The target is a VOC domain-containing protein, and the sequence used here may be just one domain of it. The site is a patch of helix, strand and loop where nonpolar side chains and exposed backbone lie among acidic residues.

Target sequence: MRIDLVTIVVEEYDPAIEFFTELLGFDLVEDSPSLTNDGRPKRWVVVRPPGAETGILLARADGEGQGVAVGNQVAGRVGFFLQVDHFDTAYERMVAAGVEFVTSPRTEPYGRVAVFLDIAGNRWDLLGPA

The binder is a 118-residue nanobody (VHH), starting from: QVQLVESGGGLVQPGGSLRLSCVASGFTFSDYQTNWFRQAPGKEREFVAGVLWNGRFKYYADSVKGRFTVSRDDAKNTVYLQMNSLKPEDTGVYYCKRRDTELQEHLWGQGTQVTVSS

Predicted starting complex, target first:
């Protein structure tokens, strides 16, 4: 048993795909046309870290109620944790690619950590050994 | 307290250029994401271009890639949309939308009309 997908609510599909693939280095594993229950176009978009089993479903906010949840689905807490094999390499690459880090790297008993924002504005821990 | 005002729209011939401005007012510093949207009469609003909070990563809809450029002037709290090689299908009301790093509110401007016609 595993969590198969975790949803991130975004404003637009294509900018979010570009962020996760180009800036974070995730794979685009699915991008298929679909429909809402009332027949409006939507997409089934899955991005996934290379070699991971769990993916992220990128869901475009539908209506103003979902729009206000963009970036706020975890009430401003760190809601996602990206473990990498080499922290400094990943951090330097992500900064160079334009990822916004809201903390500087620090060392903790469990490894190196820094907080970054995804395109929706959700907070993530970047975690890994030095 | 923060307001967004779009300007720079107008009537232009196909192949022409316009530069739109989105000016933010209030005590909000440069850490905000800005997206441009447009809406033609009778159509749904669509994404055009955007820029991340640090101003370094910029995104474009496929229909405008290579023709439009987004930029920021943090000293003026202004985001620009440079629109080149304009086409009749670019006609619409252009809106900017802002979010800051705290993500407390989504803020929209009032829109500026762009008309591309012979």
């Amino acid at each position: 048993m595993r969590i198969d997908l975790v949803t991130i609510v975004v404003e637009e599909y294509d900018p979010a795909i570009e962020f996760f693939t180009e800036l974070l280095g995730f794979d685009l594993v699915e991008d298929s046309p679909s429909l809402t229950n009332d027949g409006r176009p939507k997409r089934w978009v899955v991005v996934r870290p290379p070699g991971a089993e769990t993916g992220i479903l990128l869901a475009r906010a539908d209506g103003e109620g979902q729009g206000v949840a963009v970036g706020n689905q975890v009430a401003g807490r760190v809601g996602f944790f990206l473990q990498v094999d080499h922290f400094d390499t990943a951090y330097e690459r992500m900064v160079a690619a334009g990822v916004e880090f809201v903390t500087s790297p620090r060392t903790e008993p469990y490894g190196r950590v820094a907080v970054f924002l995804d395109i929706a504005g959700n907070r993530w821990d970047l975690l890994g050994p030095a | 307290q923060v307001q967004l005002v779009e300007s720079g729209g107008g009537l232009v011939q196909p192949g022409g250029s316009l530069r739109l401005s989105c000016v933010a007012s209030g005590f909000t510093f440069s850490d905000y994401q800005t997206n441009w949207f447009r809406q033609a009469p009778g159509k749904e609003r669509e994404f055009v271009a955007g820029v991340l909070w640090n101003g370094r990563f910029k995104y474009y809809a496929d229909s405008v890639k290579g023709r439009f450029t987004v930029s920021r002037d943090d000293a003026k709290n202004t985001v620009y949309l440079q629109m080149n090689s304009l086409k009749p299908e670019d006609t619409g009301v252009y809106y900017c939308k802002r979010r800051d790093t705290e993500l407390q509110e989504h803020l929209w401007g009032q829109g500026t009309q762009v008309t591309v016609s012979s």

Numbering runs sequentially along each chain, not by an antibody scheme, and every change is to the binder. All structures and effects on binding come from computational prediction, and none is measured. Each design is built on the incumbent, the best design so far, and compared with it.

The first design combines Y59A in CDR2 with E102T in CDR3. Y59 rests against target P15 and I119, while E102 only grazes target R123. This binder is predicted to be a weaker hit than the starting design, which remains the incumbent. No reliable pose emerges. Alanine probably leaves the nonpolar patch uncovered, though the pair does not isolate that effect.

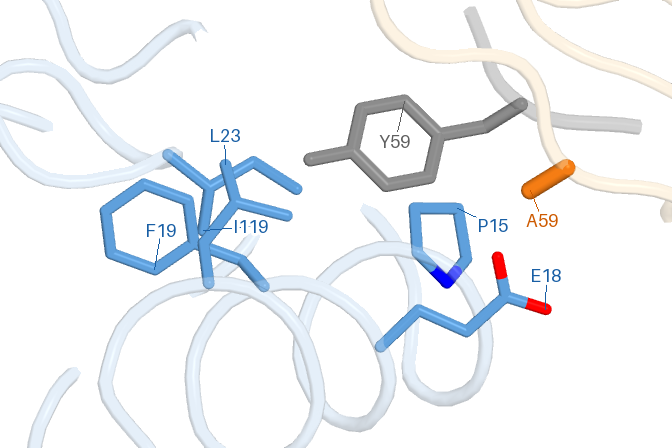
Y59A near target P15 and I119, with the old side chain in gray, the new one in orange and target residues in blue. These views use one predicted model apiece and draw its polar contacts as dashes; only those that persist from model to model count as bonds in the text.

Next come W53R in CDR2 and R99L and E102T in CDR3. W53 lies on target L117, I119 and G121, R99 hydrogen-bonds to the backbone of target V70 and A120, and E102 grazes target R123. The predicted effect on binding is positive, and all three changes carry forward. R53 keeps contact with target L117 and adds a salt bridge to target E100, while L99 and T102 touch the target only lightly. Binder D31 no longer sits near the like charge of target E100, although binder Q33 loses a hydrogen bond. Better charge matching is a plausible reason, but the credit is shared.

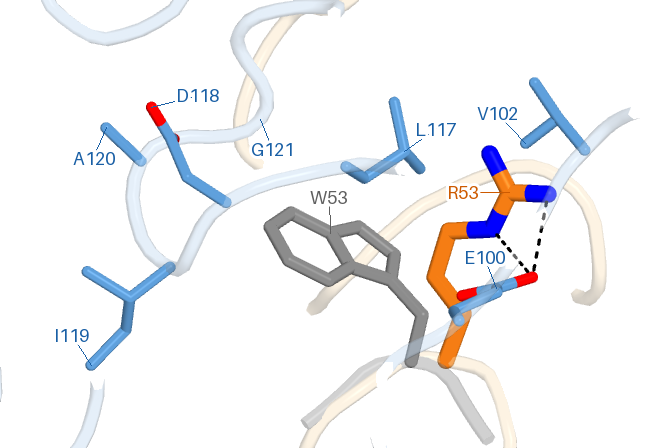
W53R beside target E100, L117 and I119.

The third design has N54T, T102K and H106L. In CDR2, N54 hydrogen-bonds to the backbone of target G98 and leans on target E100. In CDR3, T102 brushes target N72 and H106 bonds to the backbone of target V70. From the prediction, it seems this variant binds far less strongly than the incumbent. Its placement is uncertain. Leucine cannot make histidine's side-chain bond and threonine is shorter than asparagine, so lost backbone recognition may be responsible.

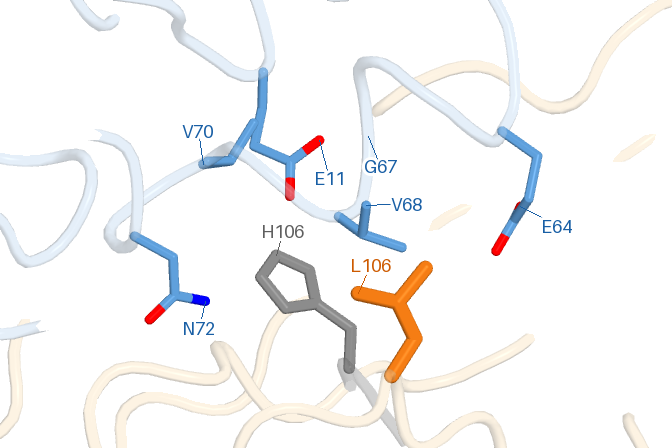
H106L near target G67, V68 and V70, with the variant laid onto the earlier design's pose.

Y59F removes the hydroxyl from the ring that covers target P15 and I119. Taken alone, this variant may well bind more tightly than the incumbent, going by the model, and it takes over. F59 keeps the same partners. This nonpolar patch apparently suits the ring and has no need of the hydroxyl, though no new contact explains the gain.

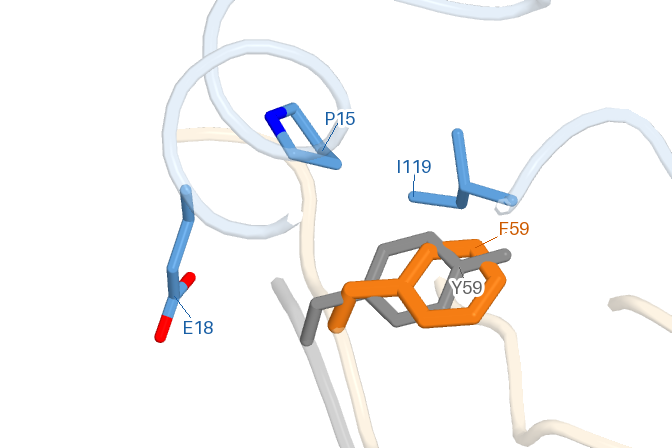
Y59F against target P15, E18 and I119.

N35Q, L52I and D100Y put a change in each CDR. N35 is in slight contact with target E11, L52 skims target F19, G98 and I119, and the backbone of D100 bonds to target N72. This binder is predicted to be a much weaker hit than the incumbent. With no dependable pose, the effects of added bulk at 35 and 100 and altered branching at 52 cannot be separated.

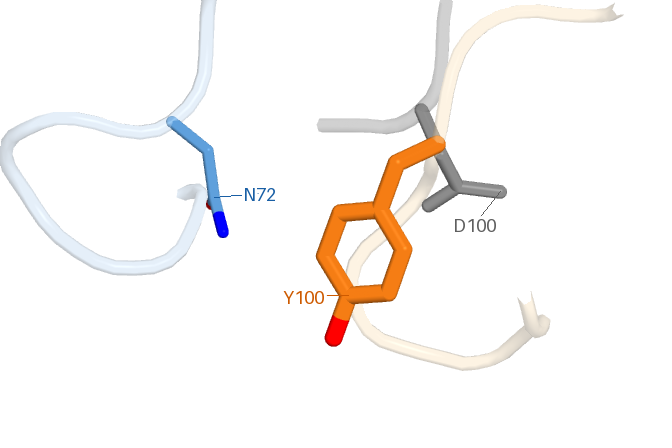
D100Y beside target N72.

Q33H changes a CDR1 glutamine that, in the incumbent, again hydrogen-bonds to the backbone of target I119. The computed effect on binding is strongly negative. The model finds no convincing pose. A rigid imidazole probably cannot put its polar atoms where the flexible glutamine puts its amide.

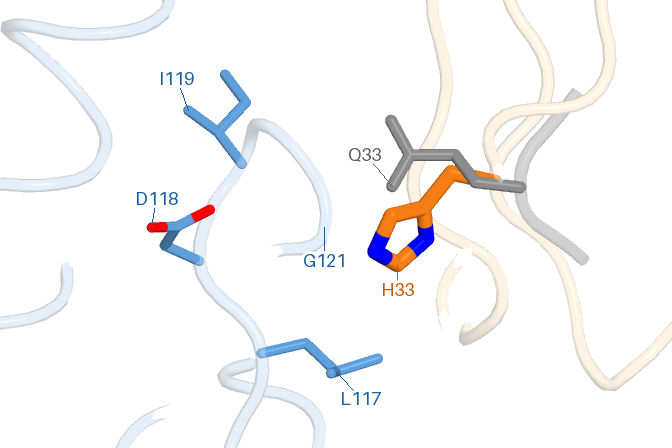
Q33H next to target L117, D118, I119 and G121.

The next design combines N54S, R56S and L103N. N54 bonds to the backbone of target G98, its CDR2 neighbor R56 bonds to the backbone of target V95 and A96, and L103 in CDR3 rests on target A75. It seems from the model that the variant binds far less strongly than the incumbent. S56 now bonds to target G98, S54 hardly reaches target E100, and N103 has no stable partner. Binder T101 gains a bond to target R123. The serines are probably too short to keep the hold on the target helix at V95 and A96.

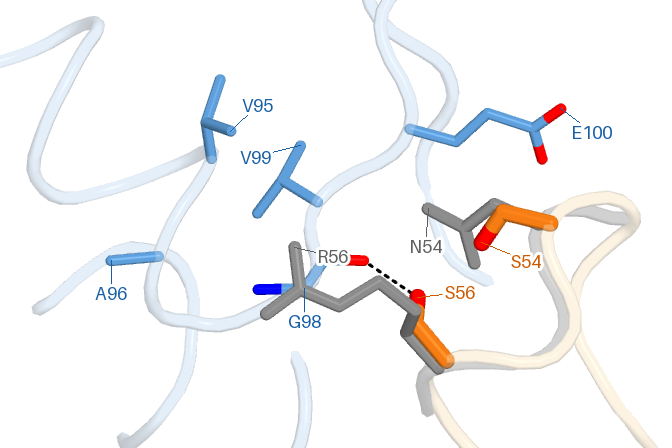
R56S and N54S near target V95, A96, G98 and E100.

F57Y is tried with T102R and L103I. F57 in CDR2 sits against target E18, F19 and L23, T102 brushes target N72, and L103 lies on target A75. In the prediction, this variant may well bind far less tightly than the incumbent. Y57 keeps its packing and adds a hydrogen bond to target E18, R102 still only brushes target N72, and the I103 backbone bonds to that same residue. Binder H106 loses its bond to the backbone of target G67. These contacts do little to explain so large a drop, but they show that new hydrogen bonds need not improve a design.

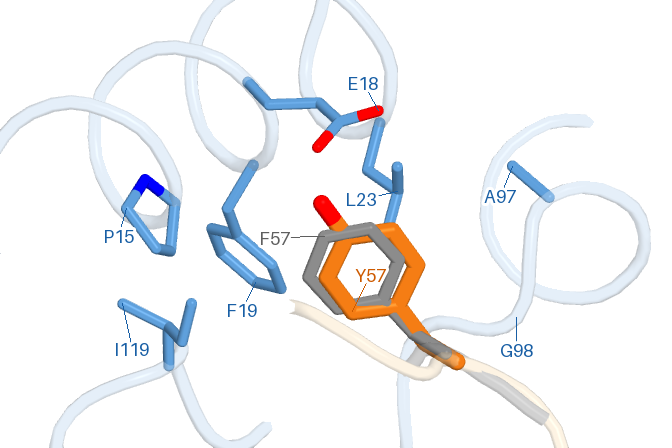
F57Y among target E18, F19 and L23.

N35G, F59I and H106F follow. N35 grazes target E11, F59 covers target P15 and I119, and H106 bonds to the backbone of target G67. The binder with these changes is a far weaker predicted hit than the incumbent, and it has no well-defined pose. Losing the flat ring at 59 or the polar ring at 106 could each contribute, as could the flexibility of glycine.

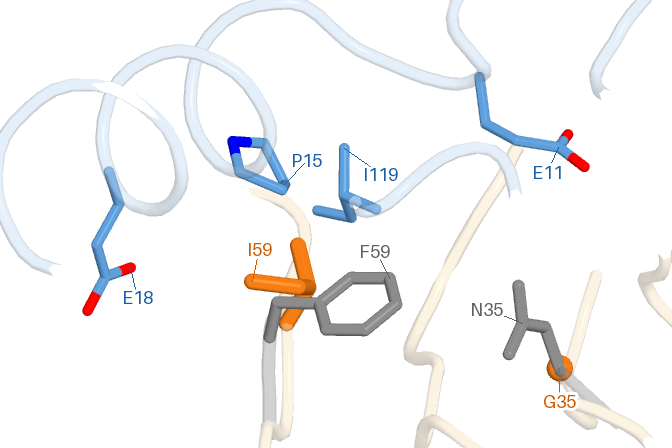
F59I and N35G near target E11, P15 and I119, with the variant laid onto the earlier design's pose.

R53A is paired with T101I. R53 touches target L117 and forms the salt bridge with target E100, while T101 in CDR3 fits against target G71 and G121. The modelled effect on binding is sharply negative. A53 retains only a backbone bond to target E100. I101 still meets both glycines, but binder L103 leaves target A75. The missing salt bridge and packing at 53 are a likely cause, though the loss of the threonine hydroxyl may also matter.

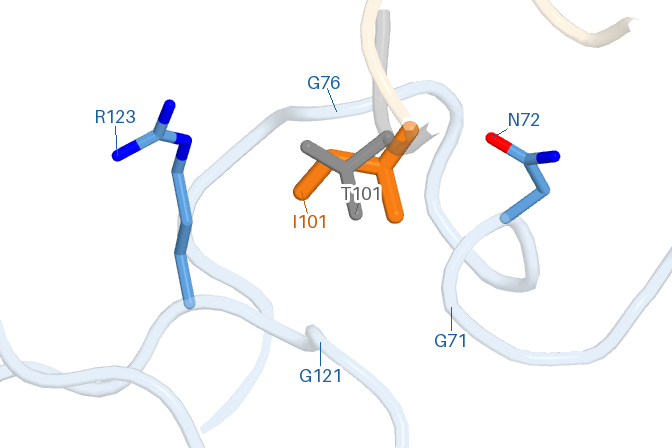
T101I near target G71, G76, G121 and R123.

L52F enlarges the CDR2 leucine that skims target F19, G98 and I119. It seems this variant binds about as strongly as the incumbent in the model, so the leucine stays. F52 packs properly against target F19 and I119. There appears to be room for a ring, but filling it this way brings no clear gain.

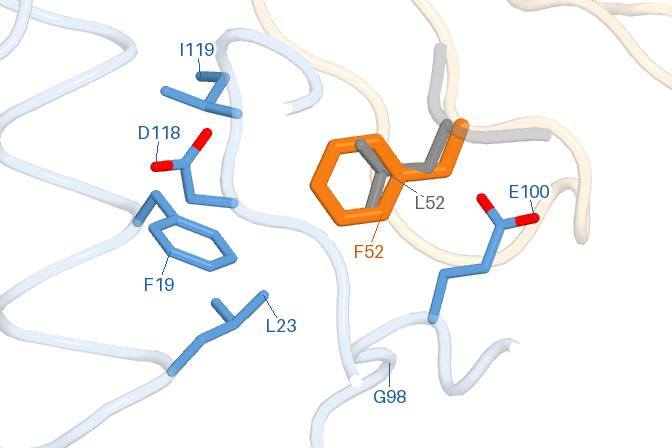
L52F between target F19 and I119.

Another design joins F57K and D100Q. F57 lies on target E18, F19 and L23, and the D100 backbone bonds to target N72. The variant may well bind much less tightly than the incumbent, according to the calculation. No trustworthy pose results. Lysine might pair with target E18, but it is probably a poor cover for target F19 and L23, and the change at 100 may add its own cost.

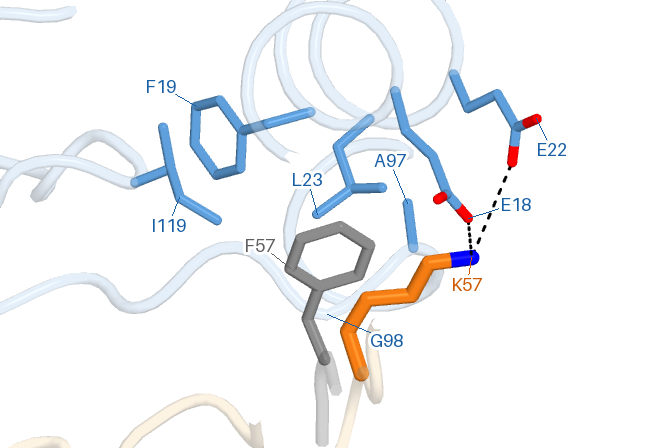
F57K near target E18, F19, E22 and L23.

K58T and D100N change a CDR2 lysine with no lasting target contact and the aspartate whose backbone bonds to target N72. This binder is predicted to be a weaker hit than the incumbent. T58 also stays off the target, and N100 keeps the backbone bond. Binder L99 gains contact with target E11, but binder T101 slips off target G71 and binder L103 off target A75. The aspartate may help shape CDR3, although K58T cannot be cleared.

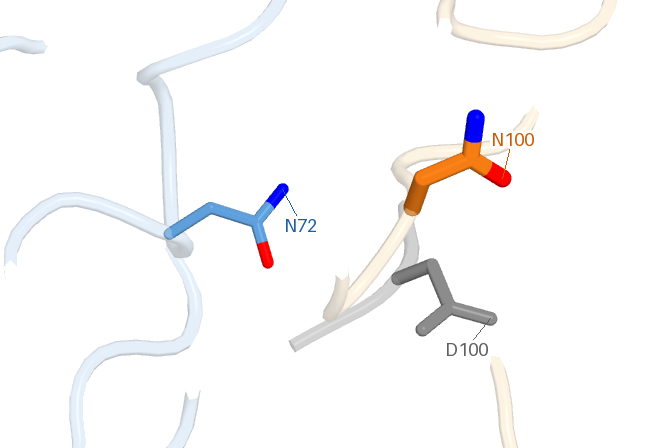
D100N beside target N72.

L52W, F57M and T101Y are made together. L52 lightly meets target F19, G98 and I119, F57 covers target E18, F19 and L23, and T101 nestles against target G71 and G121. The predicted effect on binding is strongly negative, and the pose is unresolved. The large new rings may crowd the interface, while methionine gives up the flat face at 57.

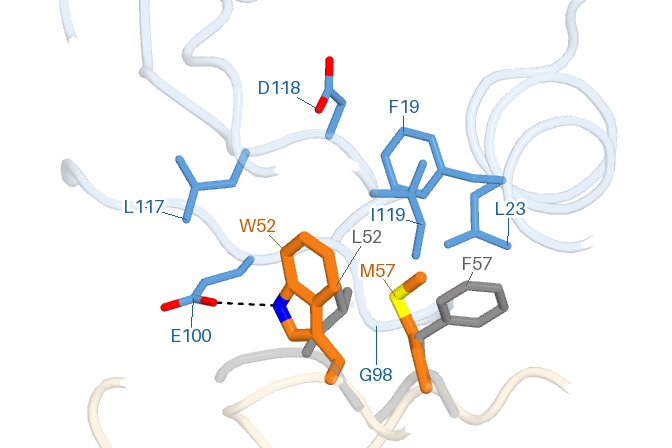
F57M and L52W near target F19, L23, L117 and I119.

F57Y returns, now with L103F. The old residues rest on target E18, F19 and L23 and on target A75, respectively. It seems this variant binds far less strongly than the incumbent in the prediction. No credible pose is found. Both designs with Y57 fare badly, which hints that a hydroxyl is unwelcome there, but both also change position 103.

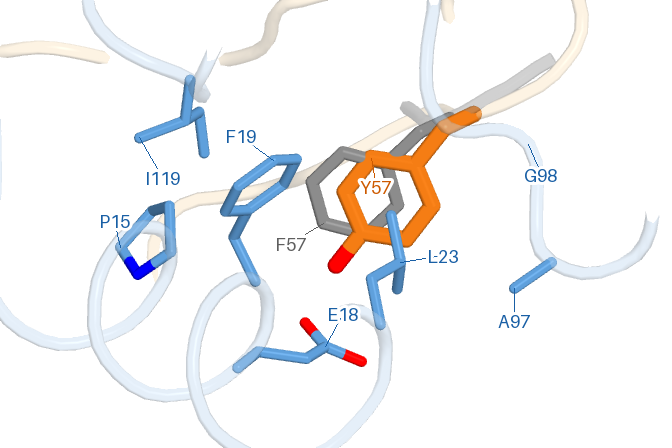
F57Y beside target P15, E18, F19 and L23.

L52M and L103T replace the leucine that skims target F19, G98 and I119 and the one lying on target A75. On the computed evidence, this variant may well bind more tightly than the incumbent, and both changes are kept. M52 packs along target L117, D118 and I119, while T103 has no steady contact. Binder F57 now reaches target I119 and binder N54 adds a backbone bond to target E100, though binder R53 nears the like charge of target R123. Flexible methionine plausibly fits this stretch better, but it is not tested alone.

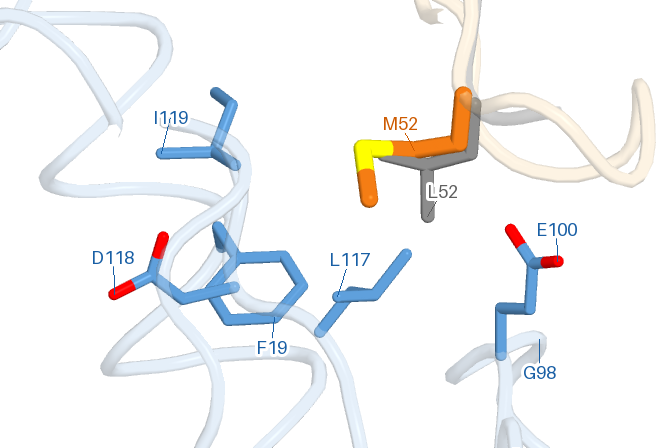
L52M along target L117, D118 and I119.

D100M changes an aspartate that now only grazes target V70, G71 and N72. This binder is predicted to be a much weaker hit than the incumbent. M100 still grazes target V70 and G71, but its neighbor T101 loses its packing on target G71 and its hydrogen bonds to target G76 and R123. The aspartate probably holds CDR3 in shape, which fits the poor showing of every design that replaces it.

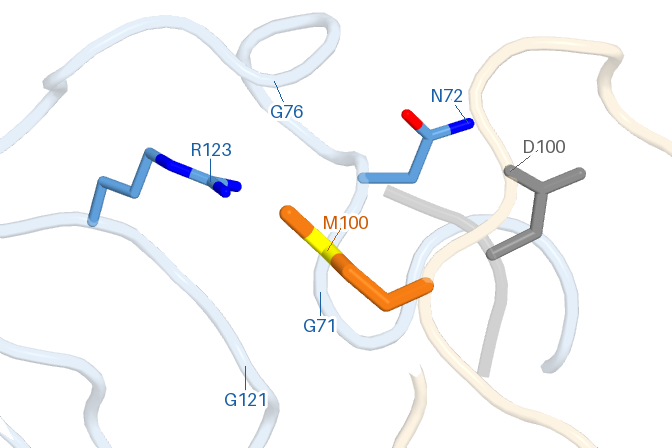
D100M near target G71, N72, G76 and R123.

Q33H is repeated on the current incumbent, where Q33 still bonds to the backbone of target I119. The computed effect on binding is again strongly negative. H33 only brushes target E100 and the stretch from L117 to G121, without making that bond. Binder M52 shifts from target D118 toward F19, and binder K65 loses a salt bridge to target E18. New contacts from binder T101 to the target apparently do not compensate. The same result in two backgrounds suggests that glutamine's reach and geometry matter.

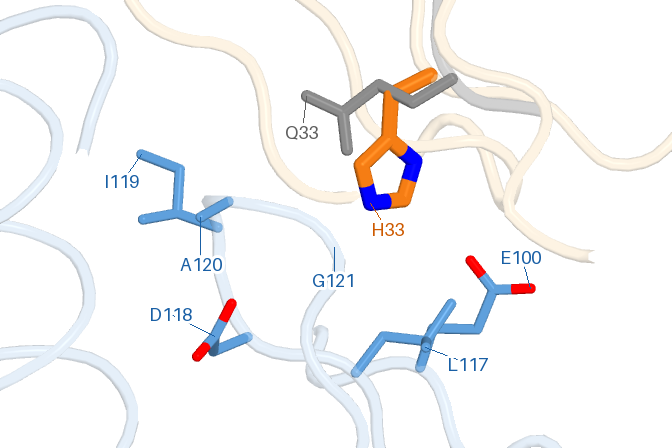
Q33H near target E100, L117, I119 and G121.

The best design overall carries L52M, W53R, Y59F, R99L, E102T and L103T. It has a confidently modelled interface and is predicted to bind far better than the starting design.

Final sequence: QVQLVESGGGLVQPGGSLRLSCVASGFTFSDYQTNWFRQAPGKEREFVAGVMRNGRFKFYADSVKGRFTVSRDDAKNTVYLQMNSLKPEDTGVYYCKRLDTTTQEHLWGQGTQVTVSS

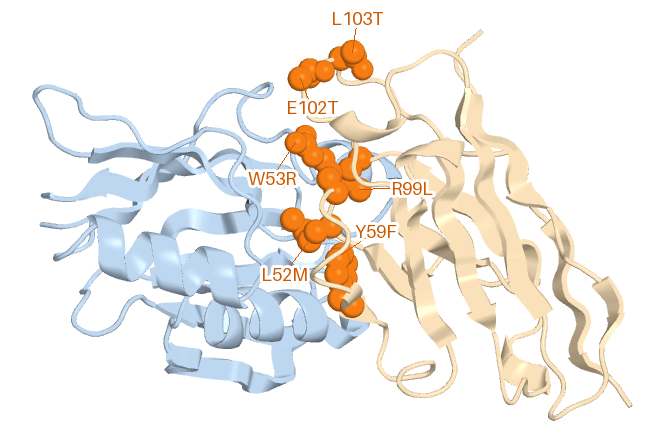
The whole final complex, with the target in pale blue, the binder in pale orange and the side chains that differ from the start as orange spheres.

The predictions favor nonpolar cover for target P15, F19, L23, L117 and I119, supplied by phenylalanines at binder 57 and 59 and a methionine at 52. They also favor positive side chains facing the acidic residues: binder R53 pairs with target E100, K97 with E11, R45 with E64 and K65 with E18, though of these only R53 is varied here. Exposed target backbone suits polar side chains of the right length, with binder Q33 reaching target I119, N54 reaching G98, and R56 reaching V95 and A96. In CDR3, the favored residues are aspartate at 100, apparently for loop shape, a small threonine at 101 against target G71 and G121, and histidine at 106 beside target E64 and V68.

The clearest changes to avoid, on these predictions, are Q33H and D100M, each costly by itself. Shortening binder 53, 54 or 56, replacing F57, dropping the ring at 59, enlarging 101 and making 106 nonpolar are also disfavored, though the evidence for each comes only from combined changes.